# Side-chain swaps in a minibinder against an SgcJ/EcaC family oxidoreductase

The target was an SgcJ/EcaC family oxidoreductase from Rhodobacterales.

Target sequence: MPKSRKDAIIALANDYAAAWTSHNGVFVADHFTDDGQITVNNGDLLTGHKAIAEMAEGFYAAFPDLHLMCDDIRVSGNHALFVWTFYGHHSETKAFTKVSGWEEWDVSDDIKIKSSRGWFDAEDFAAQISGKSS

Starting binder sequence: DDDDDDDESEAIEMLIDYLDLAEAMLEFFRKNGGFVDPDDDDDDEKSESKKEMYKSMIRFMADLFEDLLKEILQ

Backbone model:
Amino acid sequence: MPKSRKDAIIALANDYAAAWTSHNGVFVADHFTDDGQITVNNGDLLTGHKAIAEMAEGFYAAFPDLHLMCDDIRVSGNHALFVWTFYGHHSETKAFTKVSGWEEWDVSDDIKIKSSRGWFDAEDFAAQISGKSS
Amino acid sequence: DDDDDDDESEAIEMLIDYLDLAEAMLEFFRKNGGFVDPDDDDDDEKSESKKEMYKSMIRFMADLFEDLLKEILQ
């Protein structure tokens, strides 16, 4: 795999994290192919930019001060491991929430996310939101 | 005749990239308590969540290795 493609995927990951932090779901979705797909914790499969942007807007509604950091990005062929940390305050409970996780990517020839499976500890996330685990 | 030499060098680089990715994923689990610990059995629901994440990690690394082999052997 050419070094320029690997470097482009690394740049994609940093731009993707910045897009999440920009609070614009369309910018998040723009990092996917037109028919790109994502699941979160093996939940419902979301296909296409409209669904992906709506997912991101749902996170923004729940965390109006959401920040997402790219902690690491590792590329192997057409696959990538995107490691992230998410933090913000829940809009209803006001609880500070901070979770790390990853996304498993399949990357297109055009350097877009063709498929992503995102993973994080959903029970810890829910407990932090409720304020009961703190 | 740059194809043969480029293919062998690229194959080695791809193997190194895979190993680098695998190490990073395992380190994530060690740092974030992603492994299922047999001694941590006071909450089965928390263990099941971490088990699912661990299974996804194993499947991802296996799928990557399969694709790596296809690239190298082709």

All structures and binding effects described here were predicted by computation, and none was measured in a laboratory.

## Binder helix 2 near target Trp119

Round 1 swapped the binder's Glu52 to Gln and Glu66 to Gln, and the predicted effect was positive. Position 52 loosened its contact with target Trp119, while position 66 still had no lasting partner. Binder Met53 and Phe60 gained packing against target Trp119 and His79, respectively. Removing negative charge from a very acidic binder may have helped, though neither swap was tested alone. Both were carried forward into the baseline, the best design so far.

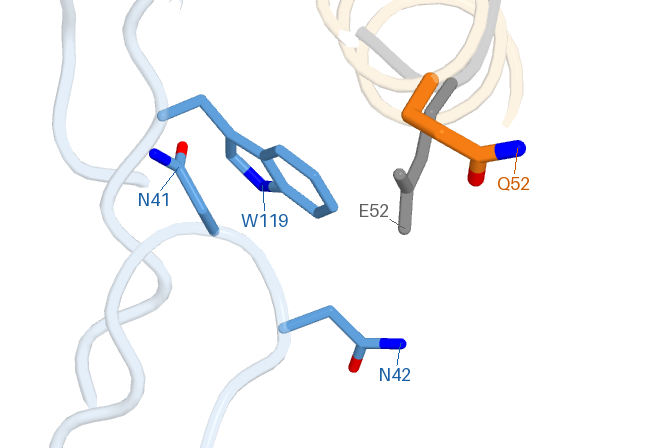
Binder Glu52 to Gln, with the old side chain in gray, the new one in orange, and target Asn41, Asn42 and Trp119 in blue. The close-ups each come from a single predicted structure, whose polar contacts are dashed; only those that persist from model to model count as bonds in the text.

In round 2, binder Ser49 to Ile and Ser56 to Val came out behind in the prediction. Ser56 had hydrogen-bonded to target Glu104 and Trp119, whereas valine, lacking a hydroxyl, only rested against Trp119. Ile49 kept target Glu123 but lost Asp121. Both new residues branch at the beta carbon, which may have suited helix 2 poorly.

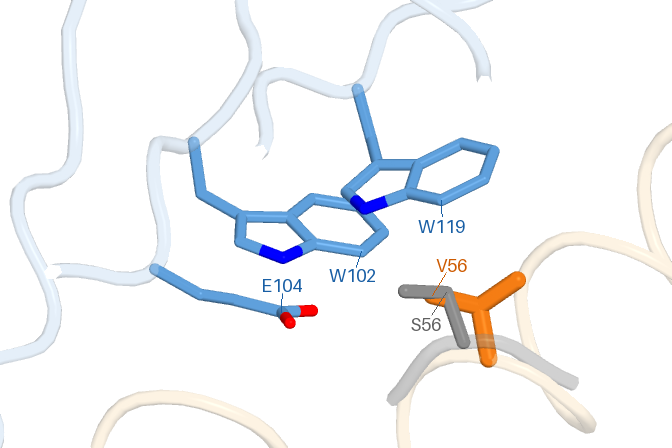
Binder Ser56 to Val, with target Trp102, Glu104 and Trp119.

## Binder helix 1 along target Arg74 and Leu81

Round 3 paired binder Leu21 to Met with Glu23 to Asp, for a negative predicted effect. Methionine retained leucine's contacts with target strand residues Arg74 and Leu81 and added Val75 and Ala80. Binder Phe60, however, lost target His79 and Leu81, suggesting that the longer chain disturbed nearby packing. Position 23 made no stable contact either way.

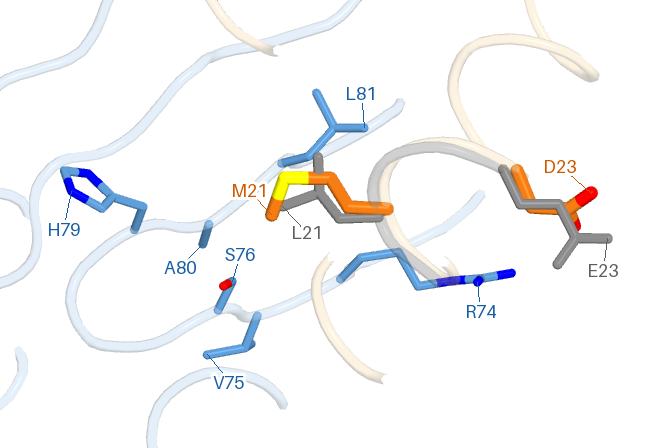
Binder Leu21 to Met and Glu23 to Asp, with target Arg74, Val75, Ala80 and Leu81.

With binder Ala24 to Tyr and Phe29 to Gln, round 4 came out far behind in the prediction. Tyr24 reached beyond target Arg74 to Leu81 and Val83, but target Trp102 lost both position 29 and binder Met25. Stripping nonpolar cover from that tryptophan, or crowding by the tyrosine, could have been responsible.

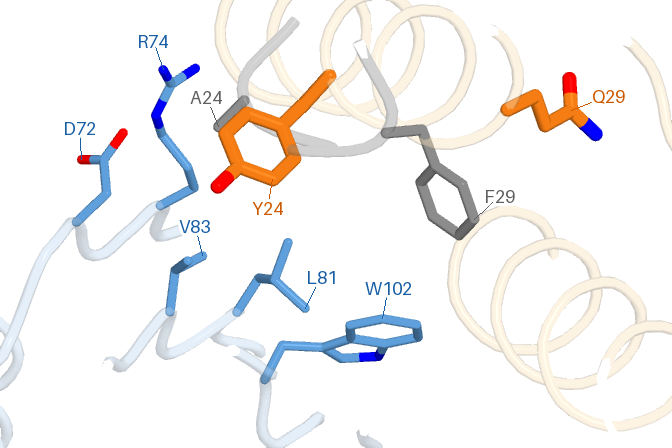
Binder Ala24 to Tyr and Phe29 to Gln, with target Arg74, Leu81, Val83 and Trp102.

Round 5, binder Leu21 to Ile and Ser56 to Gly, left the prediction essentially unchanged, so the baseline stayed. Isoleucine, similar to leucine in size and character, preserved the packing with target Arg74 and Leu81. Glycine gave up the hydrogen bonds to target Glu104 and Trp119, which suggested that they were dispensable.

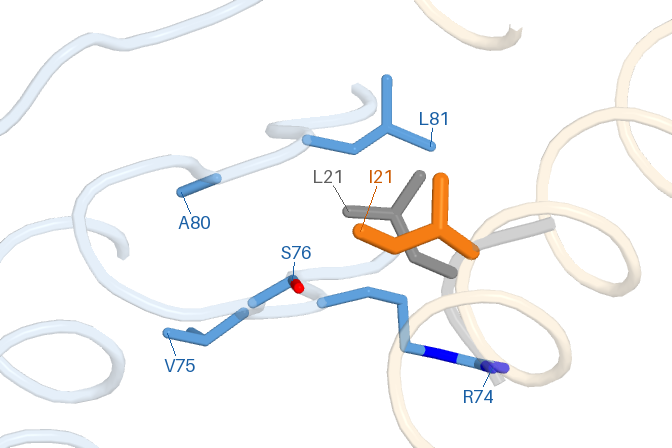
Binder Leu21 to Ile, with target Arg74, Ala80 and Leu81.

Binder Tyr18 to Ala and Ala24 to Val had a negative predicted effect in round 6. Position 18 only grazed target Ser76 before and after. Val24 added target Leu81, and binder Asp20 formed a salt bridge with target Arg74, but binder Ser49 and Met53 lost target Asp121. The contacts did not reveal which swap carried the cost.

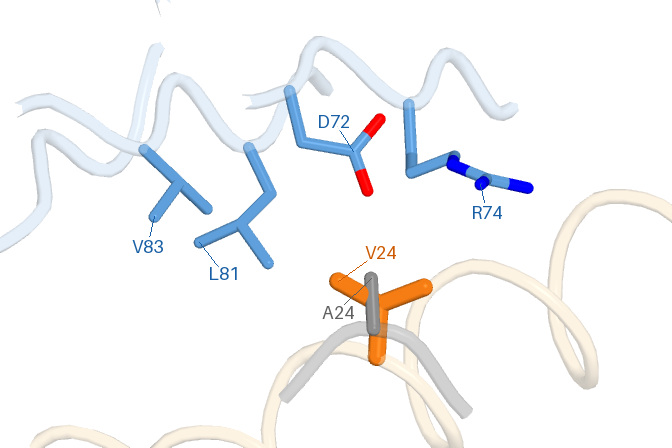
Binder Ala24 to Val, with target Arg74, Leu81 and Val83.

## Binder helix 2 between target Glu104 and His79

Round 7 changed binder Ser56 to Asp and Leu64 to Phe, and the predicted effect was strongly negative. No reliable bound arrangement emerged, so the new contacts could not be read. Aspartate might have repelled target Glu104, a partner of the serine, and phenylalanine might have been too bulky where leucine had met target His79.

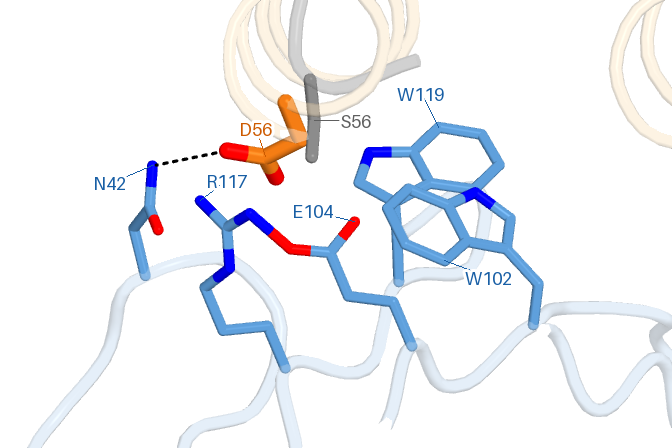
Binder Ser56 to Asp, with target Glu104, Arg117 and Trp119.

In round 8, binder Ser56 to Trp and Asp67 to Thr came out far behind in the prediction. Tryptophan lay against target Asn42 and Trp119 without serine's hydrogen bonds, and threonine touched target His79 without aspartate's. The large ring may have fitted poorly, although its effect could not be separated from that of Thr67.

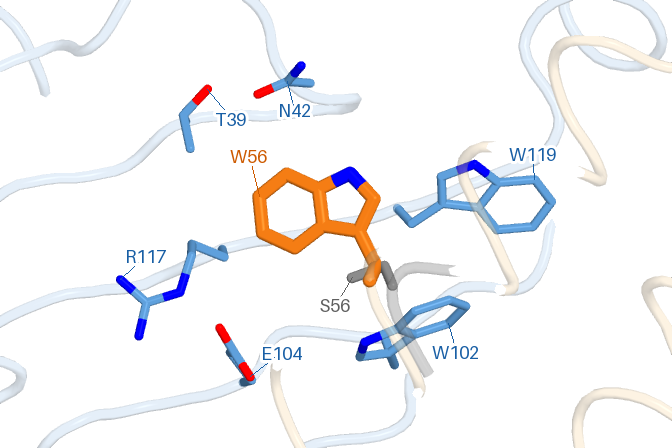
Binder Ser56 to Trp, with target Asn42, Glu104 and Trp119.

## Binder position 21 and the target strands

Round 9 combined binder Asp20 to Gln with Leu21 to Glu; the predicted effect was neutral, and neither was kept. Position 20 lost its faint contact with target Arg74. Glu21 left target Leu81 for salt bridges with Lys6 and Arg74 and a hydrogen bond to the Val75 backbone. The binder shifted and its Met25 lost target Trp102, so polar gains apparently offset lost packing.

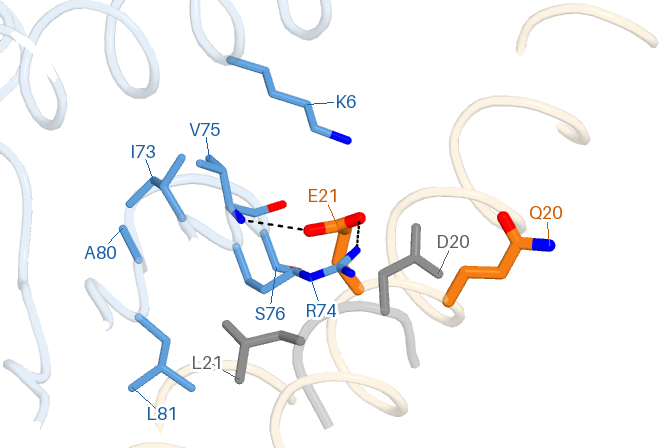
Binder Leu21 to Glu and Asp20 to Gln, with target Lys6, Arg74 and Val75.

For binder Leu21 to Phe and Lys50 to Tyr, in round 10, the predicted effect was large and negative. Phe21 spread onto target Val75, Ser76 and Ala80, while binder Phe60 lost target His79. Tyrosine could not replace lysine's salt bridge to target Asp121. Crowding at position 21 was a plausible cause, despite the wider contact.

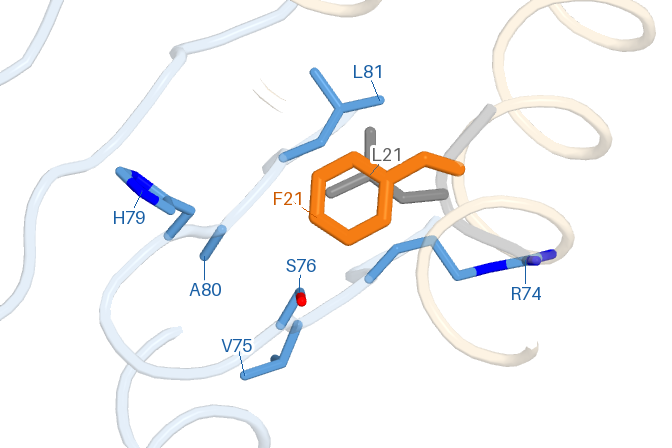
Binder Leu21 to Phe, with target Arg74, Val75, Ser76, Ala80 and Leu81.

## The target surface from His79 to Glu123

Round 11 swapped binder Met57 to Phe and Leu64 to Ile and came out level in the prediction, leaving the baseline in place. Position 57 remained at the margin of target Glu104, and isoleucine met target His79 as leucine had. Both sites seemed to tolerate these nonpolar replacements.

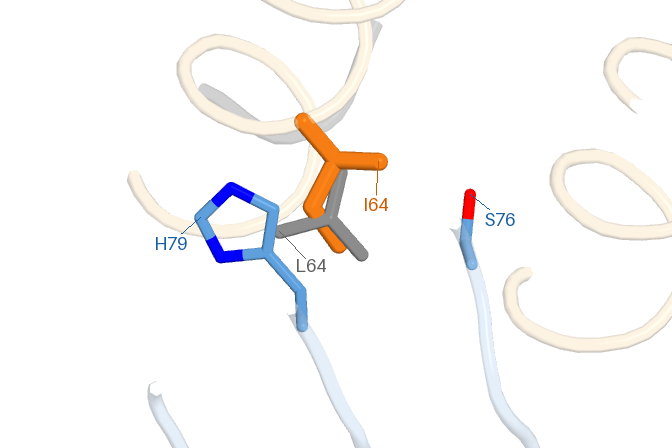
Binder Leu64 to Ile, with target Ser76 and His79.

Binder Ser47 to Asp and Ser56 to Thr put round 12 far behind in the prediction. Asp47 lost serine's hydrogen bond to target Asp121 and brought negative charge toward an acidic patch. Thr56 leaned on target Trp102 and Trp119 but did not reproduce serine's hydrogen bonds. Charge repulsion and beta branching within a helix were both possible costs.

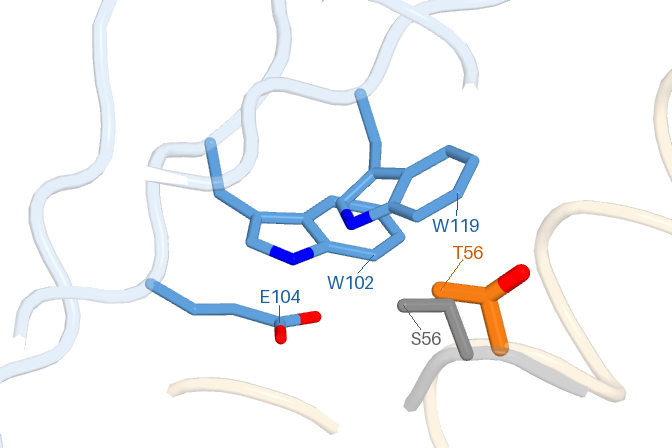
Binder Ser56 to Thr, with target Trp102, Glu104 and Trp119.

Round 13 introduced binder Leu21 to Tyr and Phe60 to Leu, with a strongly negative predicted effect. Phe60 had spanned target His79, Leu81 and Glu104, whereas leucine reached only Glu104. Tyr21 extended to target His79 and hydrogen-bonded to Glu104, which lost its bond to binder Ser56. A ring supplied from helix 1 appeared to be a poor substitute for Phe60.

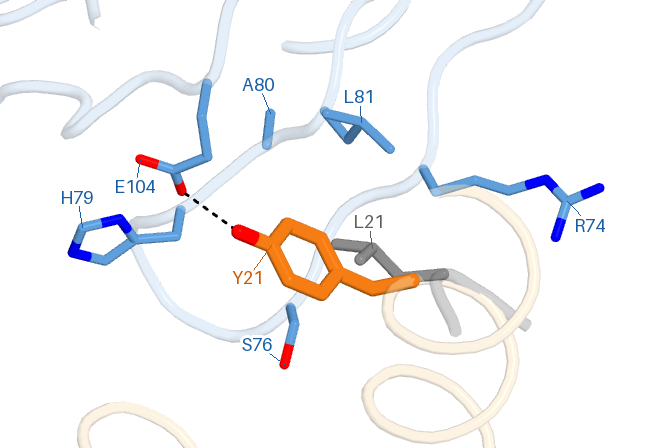
Binder Leu21 to Tyr, with target Arg74, His79, Leu81 and Glu104.

In round 14, binder Ser47 to Asn and Ser56 to Tyr came out behind in the prediction. Asn47 gave up the hydrogen bond to target Asp121 and merely brushed Glu123. Tyr56 stayed against target Trp119 but hydrogen-bonded to Asn42 instead, which seemingly did not repay the added bulk or the loss at position 47.

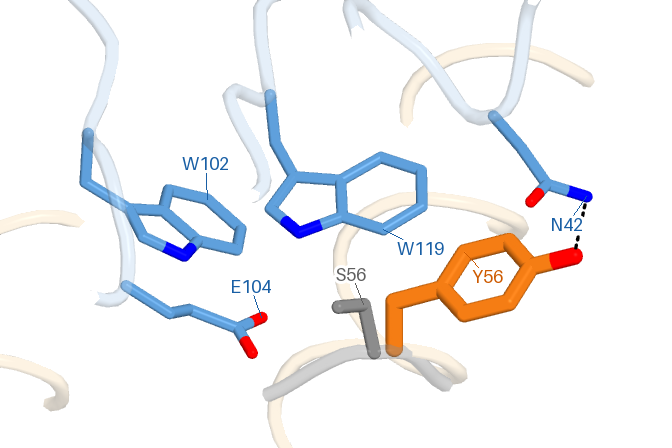
Binder Ser56 to Tyr, with target Asn42, Glu104 and Trp119.

Round 15 tested binder Phe60 to Met and Asp67 to Asn, and the predicted effect was sharply negative. Asn67 preserved the hydrogen bond to target His79, but Met60 no longer reached that residue. Binder Lys50 also lost its salt bridge, and Ser56 its hydrogen bonds. Together with round 13, this suggested that the Phe60 ring helped seat helix 2.

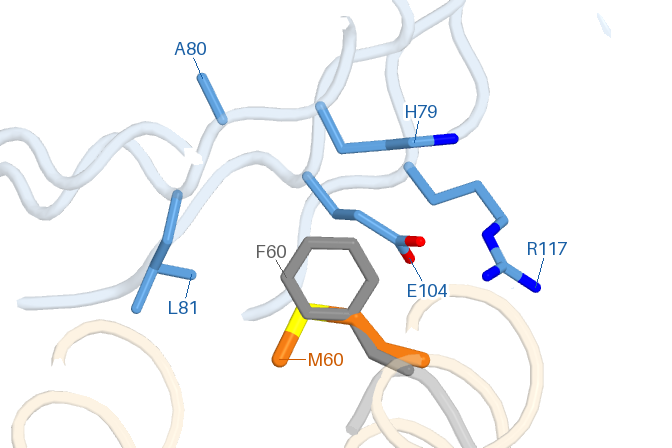
Binder Phe60 to Met, with target His79, Leu81 and Glu104.

Binder Lys50 to Thr and Ser56 to Met made no clear predicted difference in round 16 and were not retained. The salt bridge to target Asp121 and serine's hydrogen bonds disappeared, along with much of binder Met53's packing. Flexible Met56 settled against target Asn42, Trp102, Arg117 and Trp119, which may have compensated.

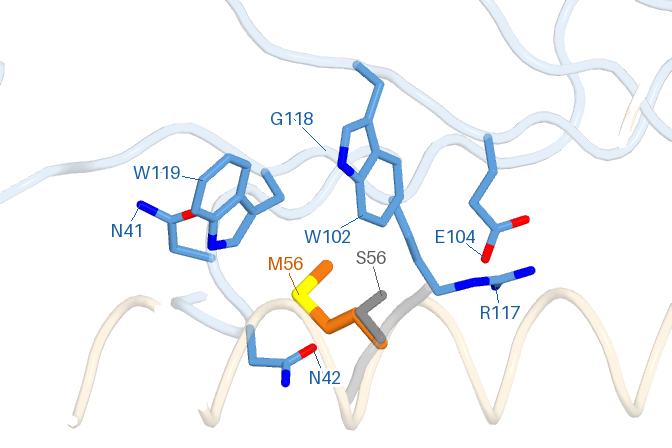
Binder Ser56 to Met, with target Asn42, Trp102, Arg117 and Trp119.

## Binder helix 1 at target Val83 and Trp102

Round 17, binder Phe28 to Tyr and Ser47 to Asp, came out far behind in the prediction. Tyr28 hydrogen-bonded to target Asp72 and kept Val83, but left Ser100, Gly101 and Trp102. Asp47 lost the bond to target Asp121 and sat near the like-charged Glu123. Either the displaced ring or the repulsion could have explained the result.

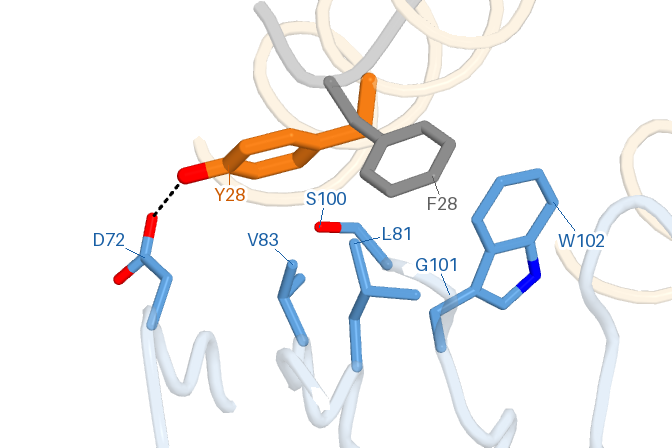
Binder Phe28 to Tyr, with target Asp72, Val83 and Trp102.

Round 18 joined binder Ala24 to Val with Phe28 to Leu and came out ahead in the prediction, becoming the baseline. Both residues gained target Leu81, while Val24 kept Arg74 and Leu28 kept Val83 and Trp102. Binder Asn32 took over from Met25 against target Trp102. Binder Lys46 formed a salt bridge with target Glu123 as Lys50 lost its own. Since Val24 had also appeared in round 6, its value may have depended on a smaller neighbor one helix turn away, or on retaining Tyr18.

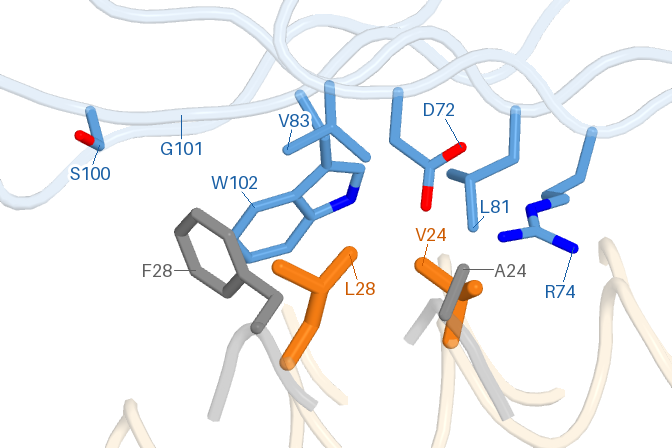
Binder Phe28 to Leu and Ala24 to Val, with target Arg74, Leu81, Val83 and Trp102.

## The interface as a whole

The best design overall carried Ala24 to Val, Phe28 to Leu, Glu52 to Gln and Glu66 to Gln. It came out ahead of the start in the prediction, with a confidently modelled interface.

Final binder sequence: DDDDDDDESEAIEMLIDYLDLAEVMLELFRKNGGFVDPDDDDDDEKSESKKQMYKSMIRFMADLFQDLLKEILQ

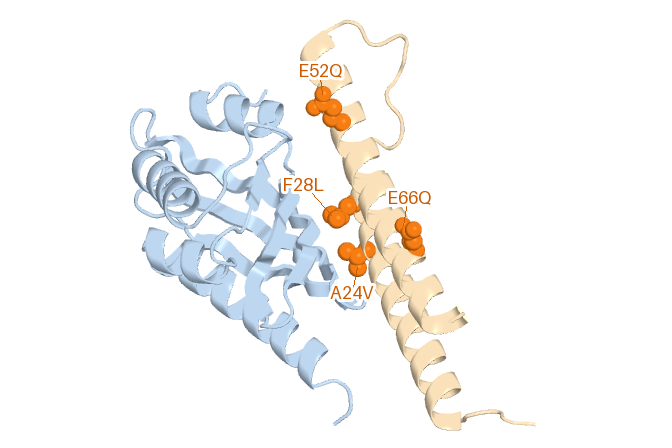
The final complex, with the target in pale blue, the binder in pale orange and side chains that differ from the start as orange spheres.

Because every round paired its swaps, preferences at single positions remained inferences. On binder helix 1, the predictions favored moderately sized aliphatic residues, Leu21, Val24 and Leu28, over target Arg74, Leu81, Val83 and Trp102. Binder Glu13 and Asp17 flanked this patch, pairing with target Lys3 and Lys6. Position 21 tolerated isoleucine, or glutamate with a shifted pose. Designs with methionine or an aromatic ring there, or tyrosine at 24 or 28, fell behind even when they touched more of the target.

On binder helix 2, the predictions favored phenylalanine at 60 across target His79, Leu81 and Glu104, with leucine or isoleucine at 64. Position 56, facing target Trp119, suited serine and tolerated glycine or methionine, but fared poorly in designs with beta-branched, aromatic or acidic residues there. Overall, the predictions favored keeping Phe60, covering target Leu81 and Trp102 without excess bulk, and avoiding added negative charge near target Glu104, Asp121 and Glu123.